Nanobody binding to anthranilate phosphoribosyltransferase

The target was anthranilate phosphoribosyltransferase from Anaerolineae, or possibly one domain of it. Its binding site was mostly helical, with hydrophobic side chains alongside charged and polar ones.

Target sequence: MTTSVNPTKLHQELLAAGLPVVSVASDGRVDYSRDLTTTEQITAAAVIAAHNTSQSTEEARIAAYFDSGISLQDLVFALWYKIMQGDATNADAIQASMDSINTTIH

Starting nanobody: EVQLVESGGGLVQPGGSLRLSCAASDYSISYLLTGWYRQAPGKGREFVAAIYDESITRYADSVKGRFTISRDNSKNTVYLQMNSLRAEDTAVYYCAALDLLNVRADYWGQGTQVTVSS

Modelled complex:
Amino acid sequence: MTTSVNPTKLHQELLAAGLPVVSVASDGRVDYSRDLTTTEQITAAAVIAAHNTSQSTEEARIAAYFDSGISLQDLVFALWYKIMQGDATNADAIQASMDSINTTIH
Amino acid sequence: EVQLVESGGGLVQPGGSLRLSCAASDYSISYLLTGWYRQAPGKGREFVAAIYDESITRYADSVKGRFTISRDNSKNTVYLQMNSLRAEDTAVYYCAALDLLNVRADYWGQGTQVTVSS
């Protein structure tokens, strides 16, 4: 399974780990304000690895939602009813199905 | 929280073209169902188009063949190319997104005005 990088999320994860991150590119390249120490290099690698694992799970979940029969039309209509009619019933039903799927994908 | 910023609106003559942009921040568009809605003066909000990726798109019947929705992941931005514009396309256009990991969460931009007038 190919993983995607979430640049904003990875940036925050690296900052929370105390790293001198300046930016994260859409392809996952990380720019720092200085050279990292050996310990910081190990920390950065661990943070990036955990991020990639988390993103792989999210991608698998989205694929499972569509495989379960949730369609783009279902999602568009759910948003439509929620916004246009103040009726979140369809969105809530879809979320319940997604919650059930999530218990099987880690 | 997802932030959506629209741009590209303006005044254009009938038959003209505009390209709207919706730049997302704080969340990858890879996890969003992103779309455009519009609201003309004195009317309710109307669905225009939505995209998850290039193979998964949806259009309102009133815009099919004239509007094209697309995305650029490297810029975290969704676009609406509007061609063959008509007076009835005049509206405030809103970018909206639904989080595919929590579909109870929807996000809206501030809107950008599109006016089609000679």
């Amino acid at each position: 399974m190919t993983t995607s990088v979430n640049p904003t999320k990875l940036h925050q994860e690296l900052l929370a780990a105390g790293l001198p991150v300046v930016s994260v590119a859409s392809d996952g390249r990380v720019d720092y304000s200085r050279d990292l120490t050996t310990t910081e290099q190990i920390t950065a690698a661990a943070v990036i690895a955990a991020h990639n694992t988390s993103q792989s799970t999210e991608e698998a979940r989205i694929a499972a939602y569509f495989d379960s029969g949730i369609s783009l039309q279902d999602l568009v209509f759910a948003l439509w009813y929620k916004i246009m009619q103040g009726d979140a019933t369809n969105a809530d039903a879809i979320q319940a199905s997604m919650d059930s799927i999530n218990t099987t994908i880690h | 929280e997802v932030q959506l910023v629209e741009s590209g609106g303006g005044l254009v003559q009938p038959g003209g073209s505009l390209r709207l942009s919706c730049a997302a921040s704080d969340y990858s568009i890879s996890y969003l169902l992103t779309g455009w809605y519009r609201q003309a003066p004195g009317k309710g909000r109307e669905f225009v188009a939505a995209i998850y990726d290039e193979s998964i798109t949806r259009y309102a019947d009133s815009v099919k063949g004239r509007f094209t929705i697309s995305r650029d992941n490297s810029k975290n931005t969704v676009y609406l190319q509007m061609n063959s514009l008509r007076a009835e396309d005049t509206a405030v256009y809103y970018c909206a997104a639904l989080d595919l990991l929590n579909v109870r969460a929807d996000y809206w931009g501030q809107g950008t005005q599109v006016t089609v007038s000679s």

The site included target Ile62, Phe66, Leu72, Leu75, Val76 and Leu79, together with Gln55, Glu58, Lys82, Asp92 and Gln95. Numbering ran sequentially along each chain, without an antibody scheme. All structures and changes in binding were computed, not measured. Each mutant was made from the template, meaning the best design so far.

1. Benchmarked against the starting template, the Tyr31Ser and Ala50Pro mutant ranked about equally for predicted binding. In CDR1, Tyr31 had hydrogen-bonded to target Gln55 and rested against Glu58 and Ile62, whereas serine only grazed Ile62. Binder Asp26 also lost target Thr8. In CDR2, proline made fuller contact with target Val76 than alanine had, perhaps offsetting these losses.

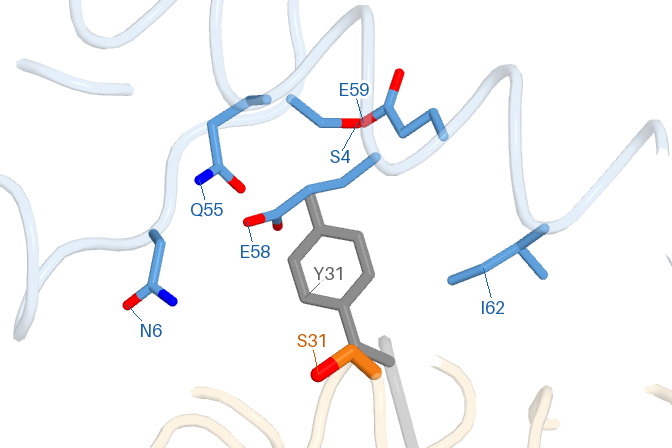
Tyr31Ser, with the old side chain gray, the new one orange, and target residues including Gln55, Glu58 and Ile62 blue. These views use one predicted model apiece and draw its polar contacts as dashes; the description keeps to bonds found in a majority of the models.

2. Our model suggested that Ile56Asn in CDR2 and Asn102Asp in CDR3 together hardly affected recognition of the target. Ile56 had leaned on target Leu72, and Asn102 had brushed target Gln95. The mutant could not be placed reliably, so contacts could not explain the tie.

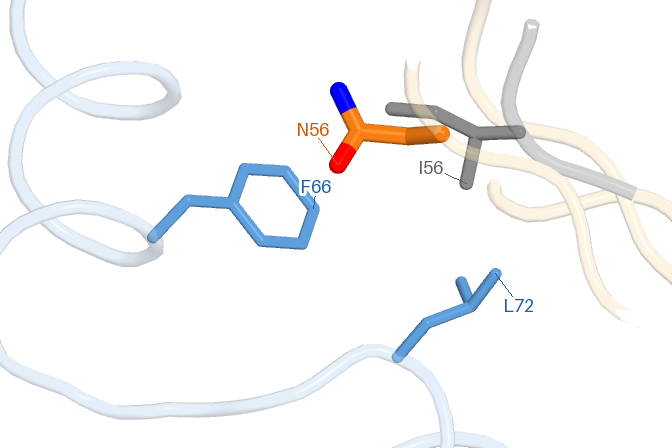
Ile56Asn beside target Phe66 and Leu72.

3. With Ile56Val present, the binder's hold was expected to stay about the same. The shorter valine lost target Leu72, while binder Tyr37 and Leu100 lost target Leu79 and Ile62, respectively. The contact at position 56 therefore seemed dispensable.

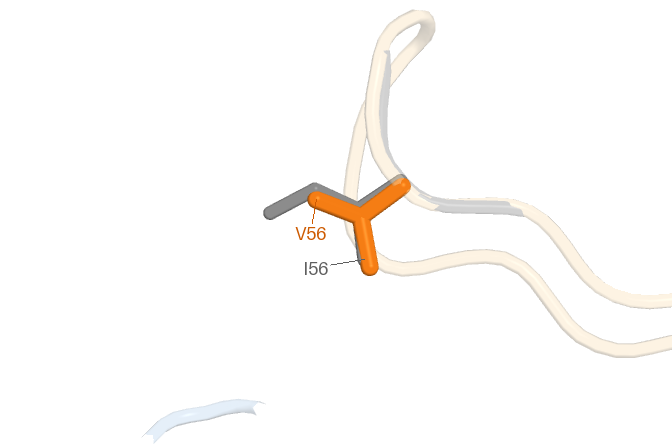
Ile56Val, with the old binder laid onto the new pose and no target residue near enough to draw.

4. After Tyr31Asn and Asp106Asn, the modelled complex stayed about as strong as before. Asn31 made no lasting contact, and CDR3 residue 106 gave up its salt bridge to target Lys82, lying against Ile83 and Met84. Because the binder sat differently, the tie said little about the original contacts.

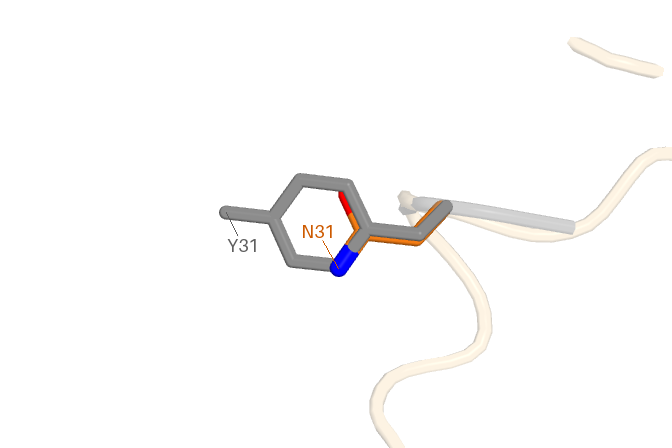
Tyr31Asn, with the old binder superimposed on the new pose and no target residue within drawing range.

5. The Ile56Tyr and Leu101Tyr mutant was predicted to lose affinity. Ile56 had touched target Leu72, and Leu101 in CDR3 had fitted against target Glu58 and Ile62. The larger rings may have been hard to accommodate, but no dependable structure emerged, and neither could be blamed alone.

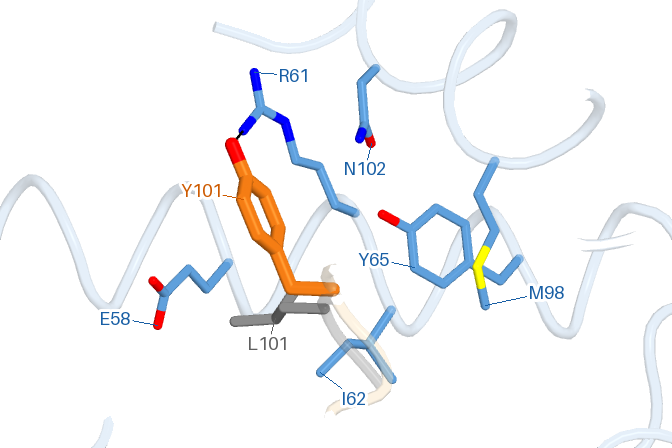
Leu101Tyr among target Glu58, Arg61, Ile62 and Tyr65.

6. Under Leu33Ile in CDR1 and Leu100Thr in CDR3, computed affinity went down. Leu33 had covered target Leu72 and Leu75, and Leu100 had met target Ile62 and Leu75. The new arrangement was uncertain, but branching nearer the backbone, or threonine's polarity, may have spoiled the fit.

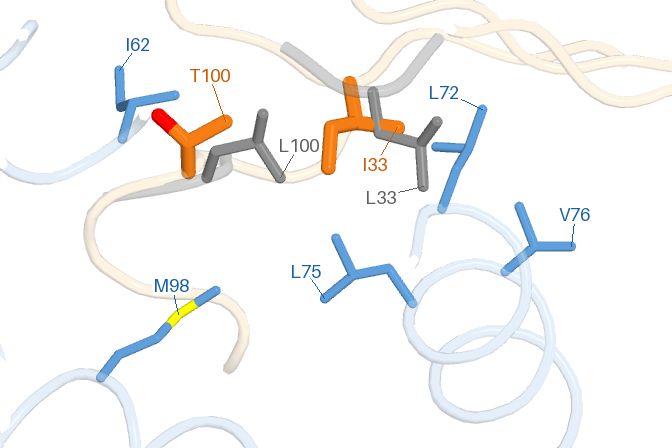
Leu33Ile and Leu100Thr near target Ile62, Leu72 and Leu75.

7. Compared with the template, the Tyr31Lys and Tyr52Leu mutant ranked higher for predicted binding. Lys31 kept the hydrogen bond to target Gln55 and the contact with Ile62, and added a salt bridge to Glu58. In CDR2, Leu52 met target Phe66 as tyrosine had, while binder Leu100 lost target Leu75. The new charge pair was a plausible cause, though it was not isolated. Both replacements entered the template.

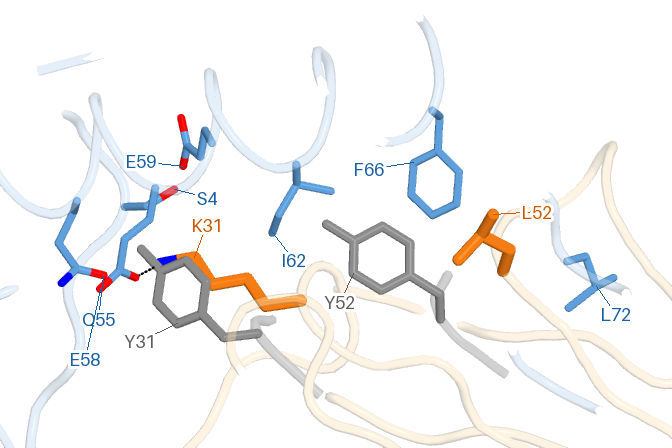
Tyr31Lys and Tyr52Leu with target Gln55, Glu58, Ile62 and Phe66.

8. Our model suggested that Tyr27Leu with Ile56Asn enhanced recognition. CDR1 residue 27 lost its faint touch on target Asn6, and Asn56 only skimmed target Leu72, where isoleucine had packed. Elsewhere, binder Tyr37 gained target Ile83 and binder Leu100 regained target Leu75, although binder Leu33 left target Leu72. The benefit was possibly indirect, and both replacements were carried forward.

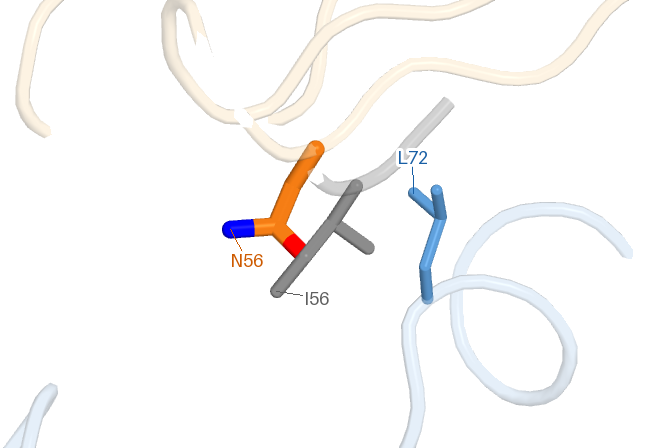
Ile56Asn next to target Leu72.

9. With Ala97Val present, the binder's hold was expected to loosen greatly. Ala97, at the base of CDR3, had scarcely reached target Leu79, and the mutant had no trustworthy placement. Two extra methyl groups may have crowded the loop's foundation.

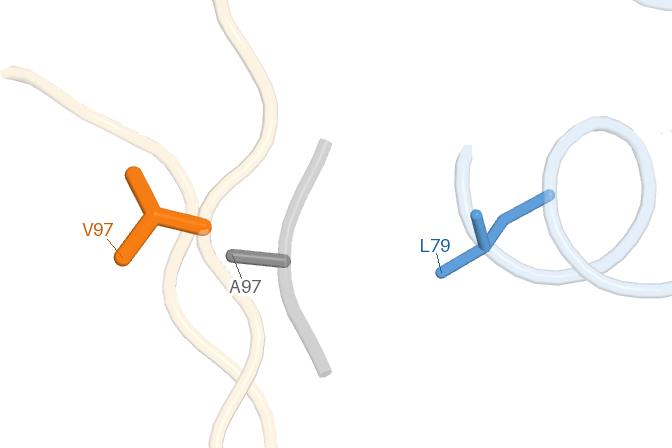
Ala97Val beside target Leu79.

10. Owing to Leu101Phe and Arg104Gln, the modelled complex weakened sharply. Leu101 had rested on target Glu58 and Ile62. Arg104, also in CDR3, had formed a salt bridge with target Asp92, a backbone hydrogen bond with Lys82 and a contact with Gln95. With the new geometry unresolved, either added bulk or lost charge could have contributed.

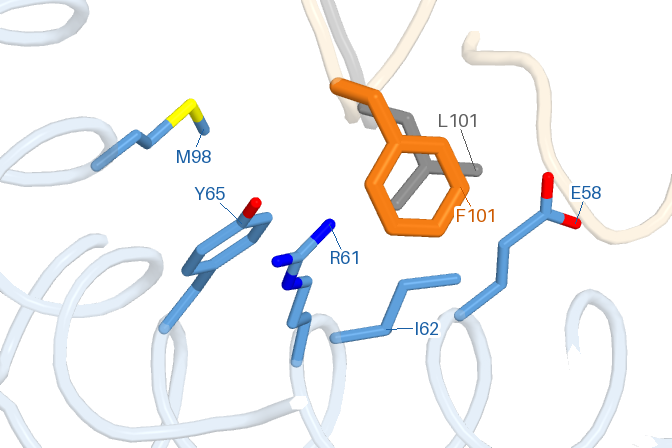
Leu101Phe among target Glu58, Ile62, Tyr65 and Met98.

11. The Asp106Ala mutant was predicted to lose a great deal of affinity. Aspartate had paired with target Lys82, which alanine could not do, and the mutant found no convincing pose. The salt bridge probably mattered in this orientation, since the earlier tie with asparagine had involved a different one.

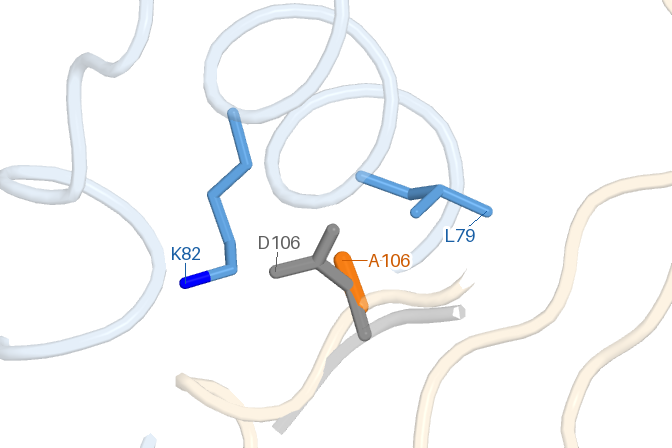
Asp106Ala laid onto the earlier design's pose, near target Leu79 and Lys82.

12. Under Leu33Gln, computed affinity went up. Leucine had contacted target Leu75, Val76 and Leu79, whereas glutamine lay along Leu72 and Leu75. Binder Leu100 moved from target Leu75 to Phe66, and binder Asp106 and Trp108 gained target Leu79, while contacts with target Trp80 and Ala91 were lost. Glutamine's longer, flexible chain may have let its neighbours settle better. This mutant became the template.

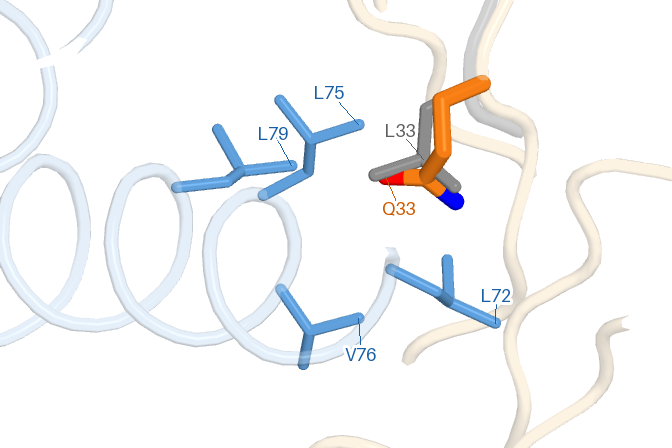
Leu33Gln with target Leu72, Leu75, Val76 and Leu79.

13. Benchmarked against that template, the Ala50Asp mutant ranked far lower for predicted binding. Both side chains only grazed target Leu72 and Val76, and binder Asp106 even gained target Ile83, so contacts alone did not explain the drop. Stripping water from a charge beside hydrophobic residues was a likely cost.

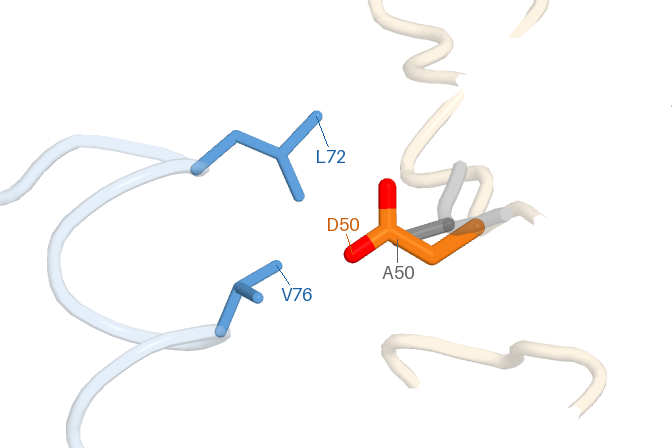
Ala50Asp near target Leu72 and Val76.

14. Our model suggested that Arg58Lys with Arg104Thr left recognition essentially unchanged. In CDR2, lysine lost arginine's hydrogen bond to target Gln73 but touched both Gln73 and Val76. Thr104 lost the salt bridge to target Asp92, keeping the backbone bond to Lys82 and the contact with Gln95. Binder Val103 gained target Leu75, possibly compensating.

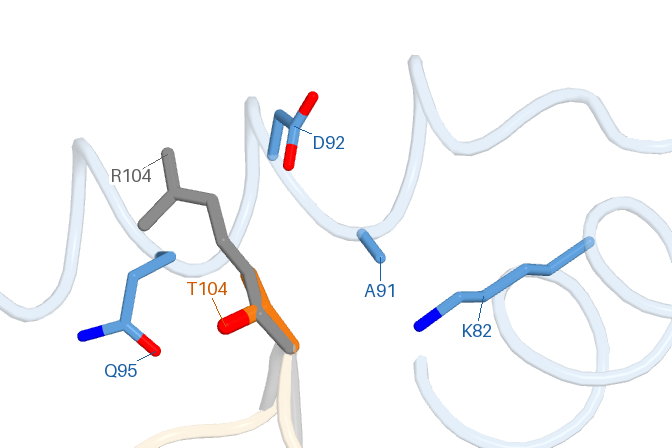
Arg104Thr with target Lys82, Asp92 and Gln95.

15. With Leu101Ile present, the binder's hold was expected to loosen. Both isomers contacted target Glu58 and Ile62, so no lost partner accounted for the result. The position appeared sensitive to side-chain shape as well as hydrophobicity.

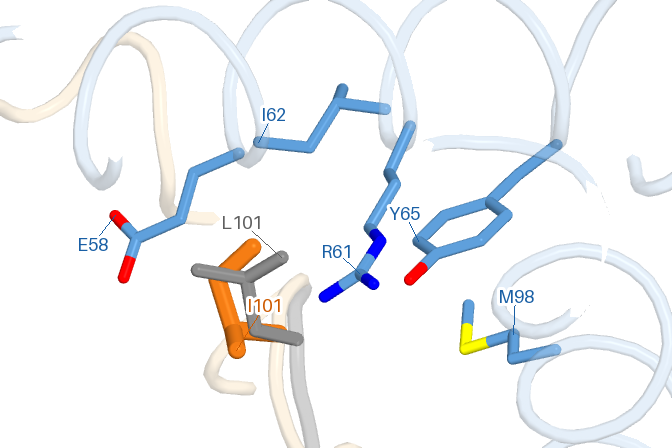
Leu101Ile among target Glu58, Arg61, Ile62 and Tyr65.

16. After Ser28Ala and Arg104Thr, the modelled complex remained about as stable. CDR1 residue 28 had no persistent target contact in either form. Thr104 again lost target Asp92 while keeping Lys82 and Gln95, and binder Val103 again reached target Leu75. This second tie implied that arginine's salt bridge was expendable.

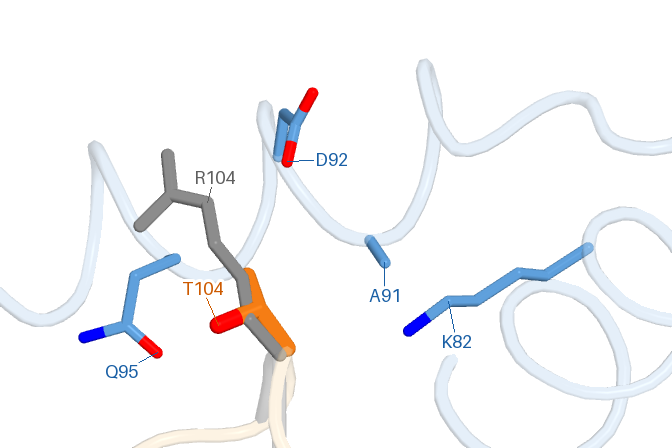
Arg104Thr beside target Lys82, Ala91, Asp92 and Gln95.

17. The Ala96Gly and Leu100Tyr mutant was predicted to lose much of its affinity. Ala96 had lightly touched target Leu79, and Leu100 had nestled against target Ile62 and Phe66. Glycine may have slackened the base of CDR3, or tyrosine overfilled its site, but no reliable structure distinguished these possibilities.

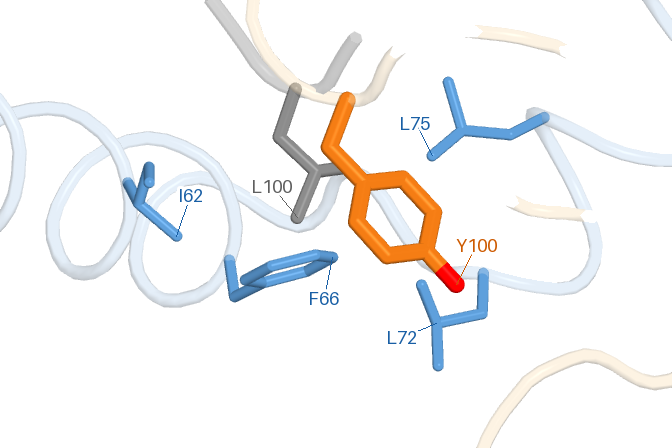
Leu100Tyr near target Ile62, Phe66, Leu72 and Leu75.

18. Under Lys31Tyr and Leu101Ile, computed affinity fell steeply. The binder changed pose, and neither position stayed in steady contact, forfeiting their interactions with target Gln55, Glu58 and Ile62. The loss exceeded that from Leu101Ile alone, suggesting that Lys31 contributed.

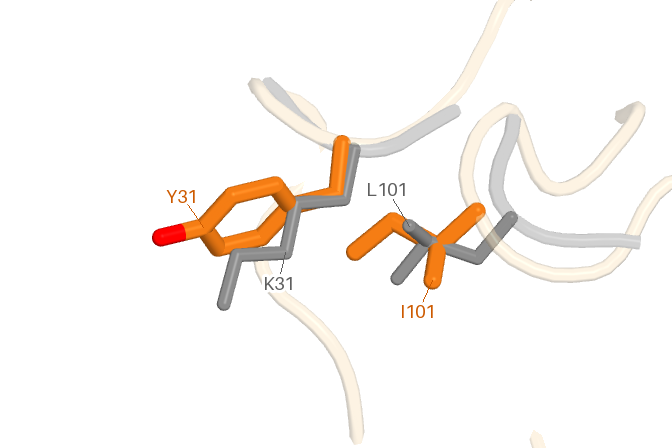
Lys31Tyr and Leu101Ile, with the old binder laid onto the new pose and no target residue close enough to show.

19. Set against the template, the Gln33Leu and Leu52Tyr mutant ranked lower for predicted binding. Leu33 exchanged target Leu72 for Val76, and Tyr52 touched target Ile62 as well as Phe66. The neighbouring shifts that had accompanied Gln33 were reversed, which supported a role for glutamine without excluding an effect of Tyr52.

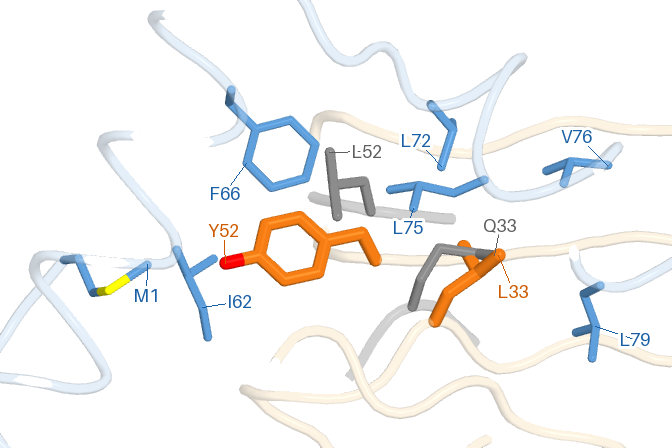
Gln33Leu and Leu52Tyr with target Ile62, Phe66, Leu72, Leu75 and Val76.

The best design overall was mutant 12, carrying Tyr27Leu, Tyr31Lys, Leu33Gln, Tyr52Leu and Ile56Asn. Its predicted binding was far better than the starting nanobody's, and its interface was modelled with confidence.

Final nanobody: EVQLVESGGGLVQPGGSLRLSCAASDLSISKLQTGWYRQAPGKGREFVAAILDESNTRYADSVKGRFTISRDNSKNTVYLQMNSLRAEDTAVYYCAALDLLNVRADYWGQGTQVTVSS

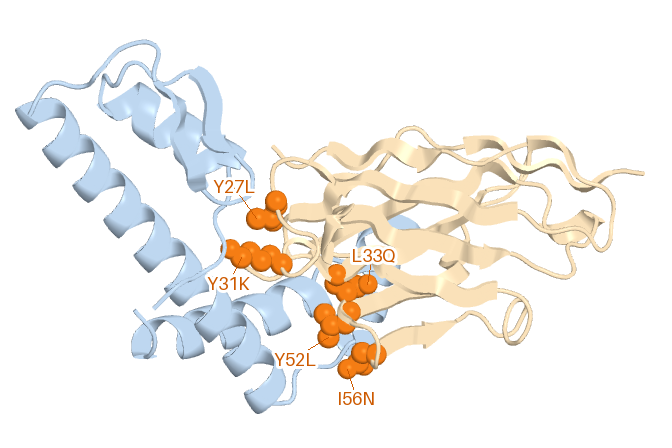
The final complex, with the target pale blue, the binder pale orange and side chains that differ from the start as orange spheres.

The predictions favored a binder that covered the target's hydrophobic helices with CDR3 Leu98, Leu100, Leu101 and Val103, supported by Leu52 and framework Tyr37, Phe47 and Trp108. They also favored complementary charges, with binder Lys31 facing target Glu58 and binder Asp106 facing target Lys82. Shape counted too: glutamine was preferred to leucine at binder position 33, and leucine to isoleucine at 101. Position 56 did not need a hydrophobic contact, and 104 tolerated threonine, which kept the backbone hydrogen bond.

The clearest things to avoid in the binder were a negative charge at 50, extra bulk at 97 and loss of the acid at 106. Aromatic rings at 100 or 101 were also disfavored, although that evidence came only from paired replacements.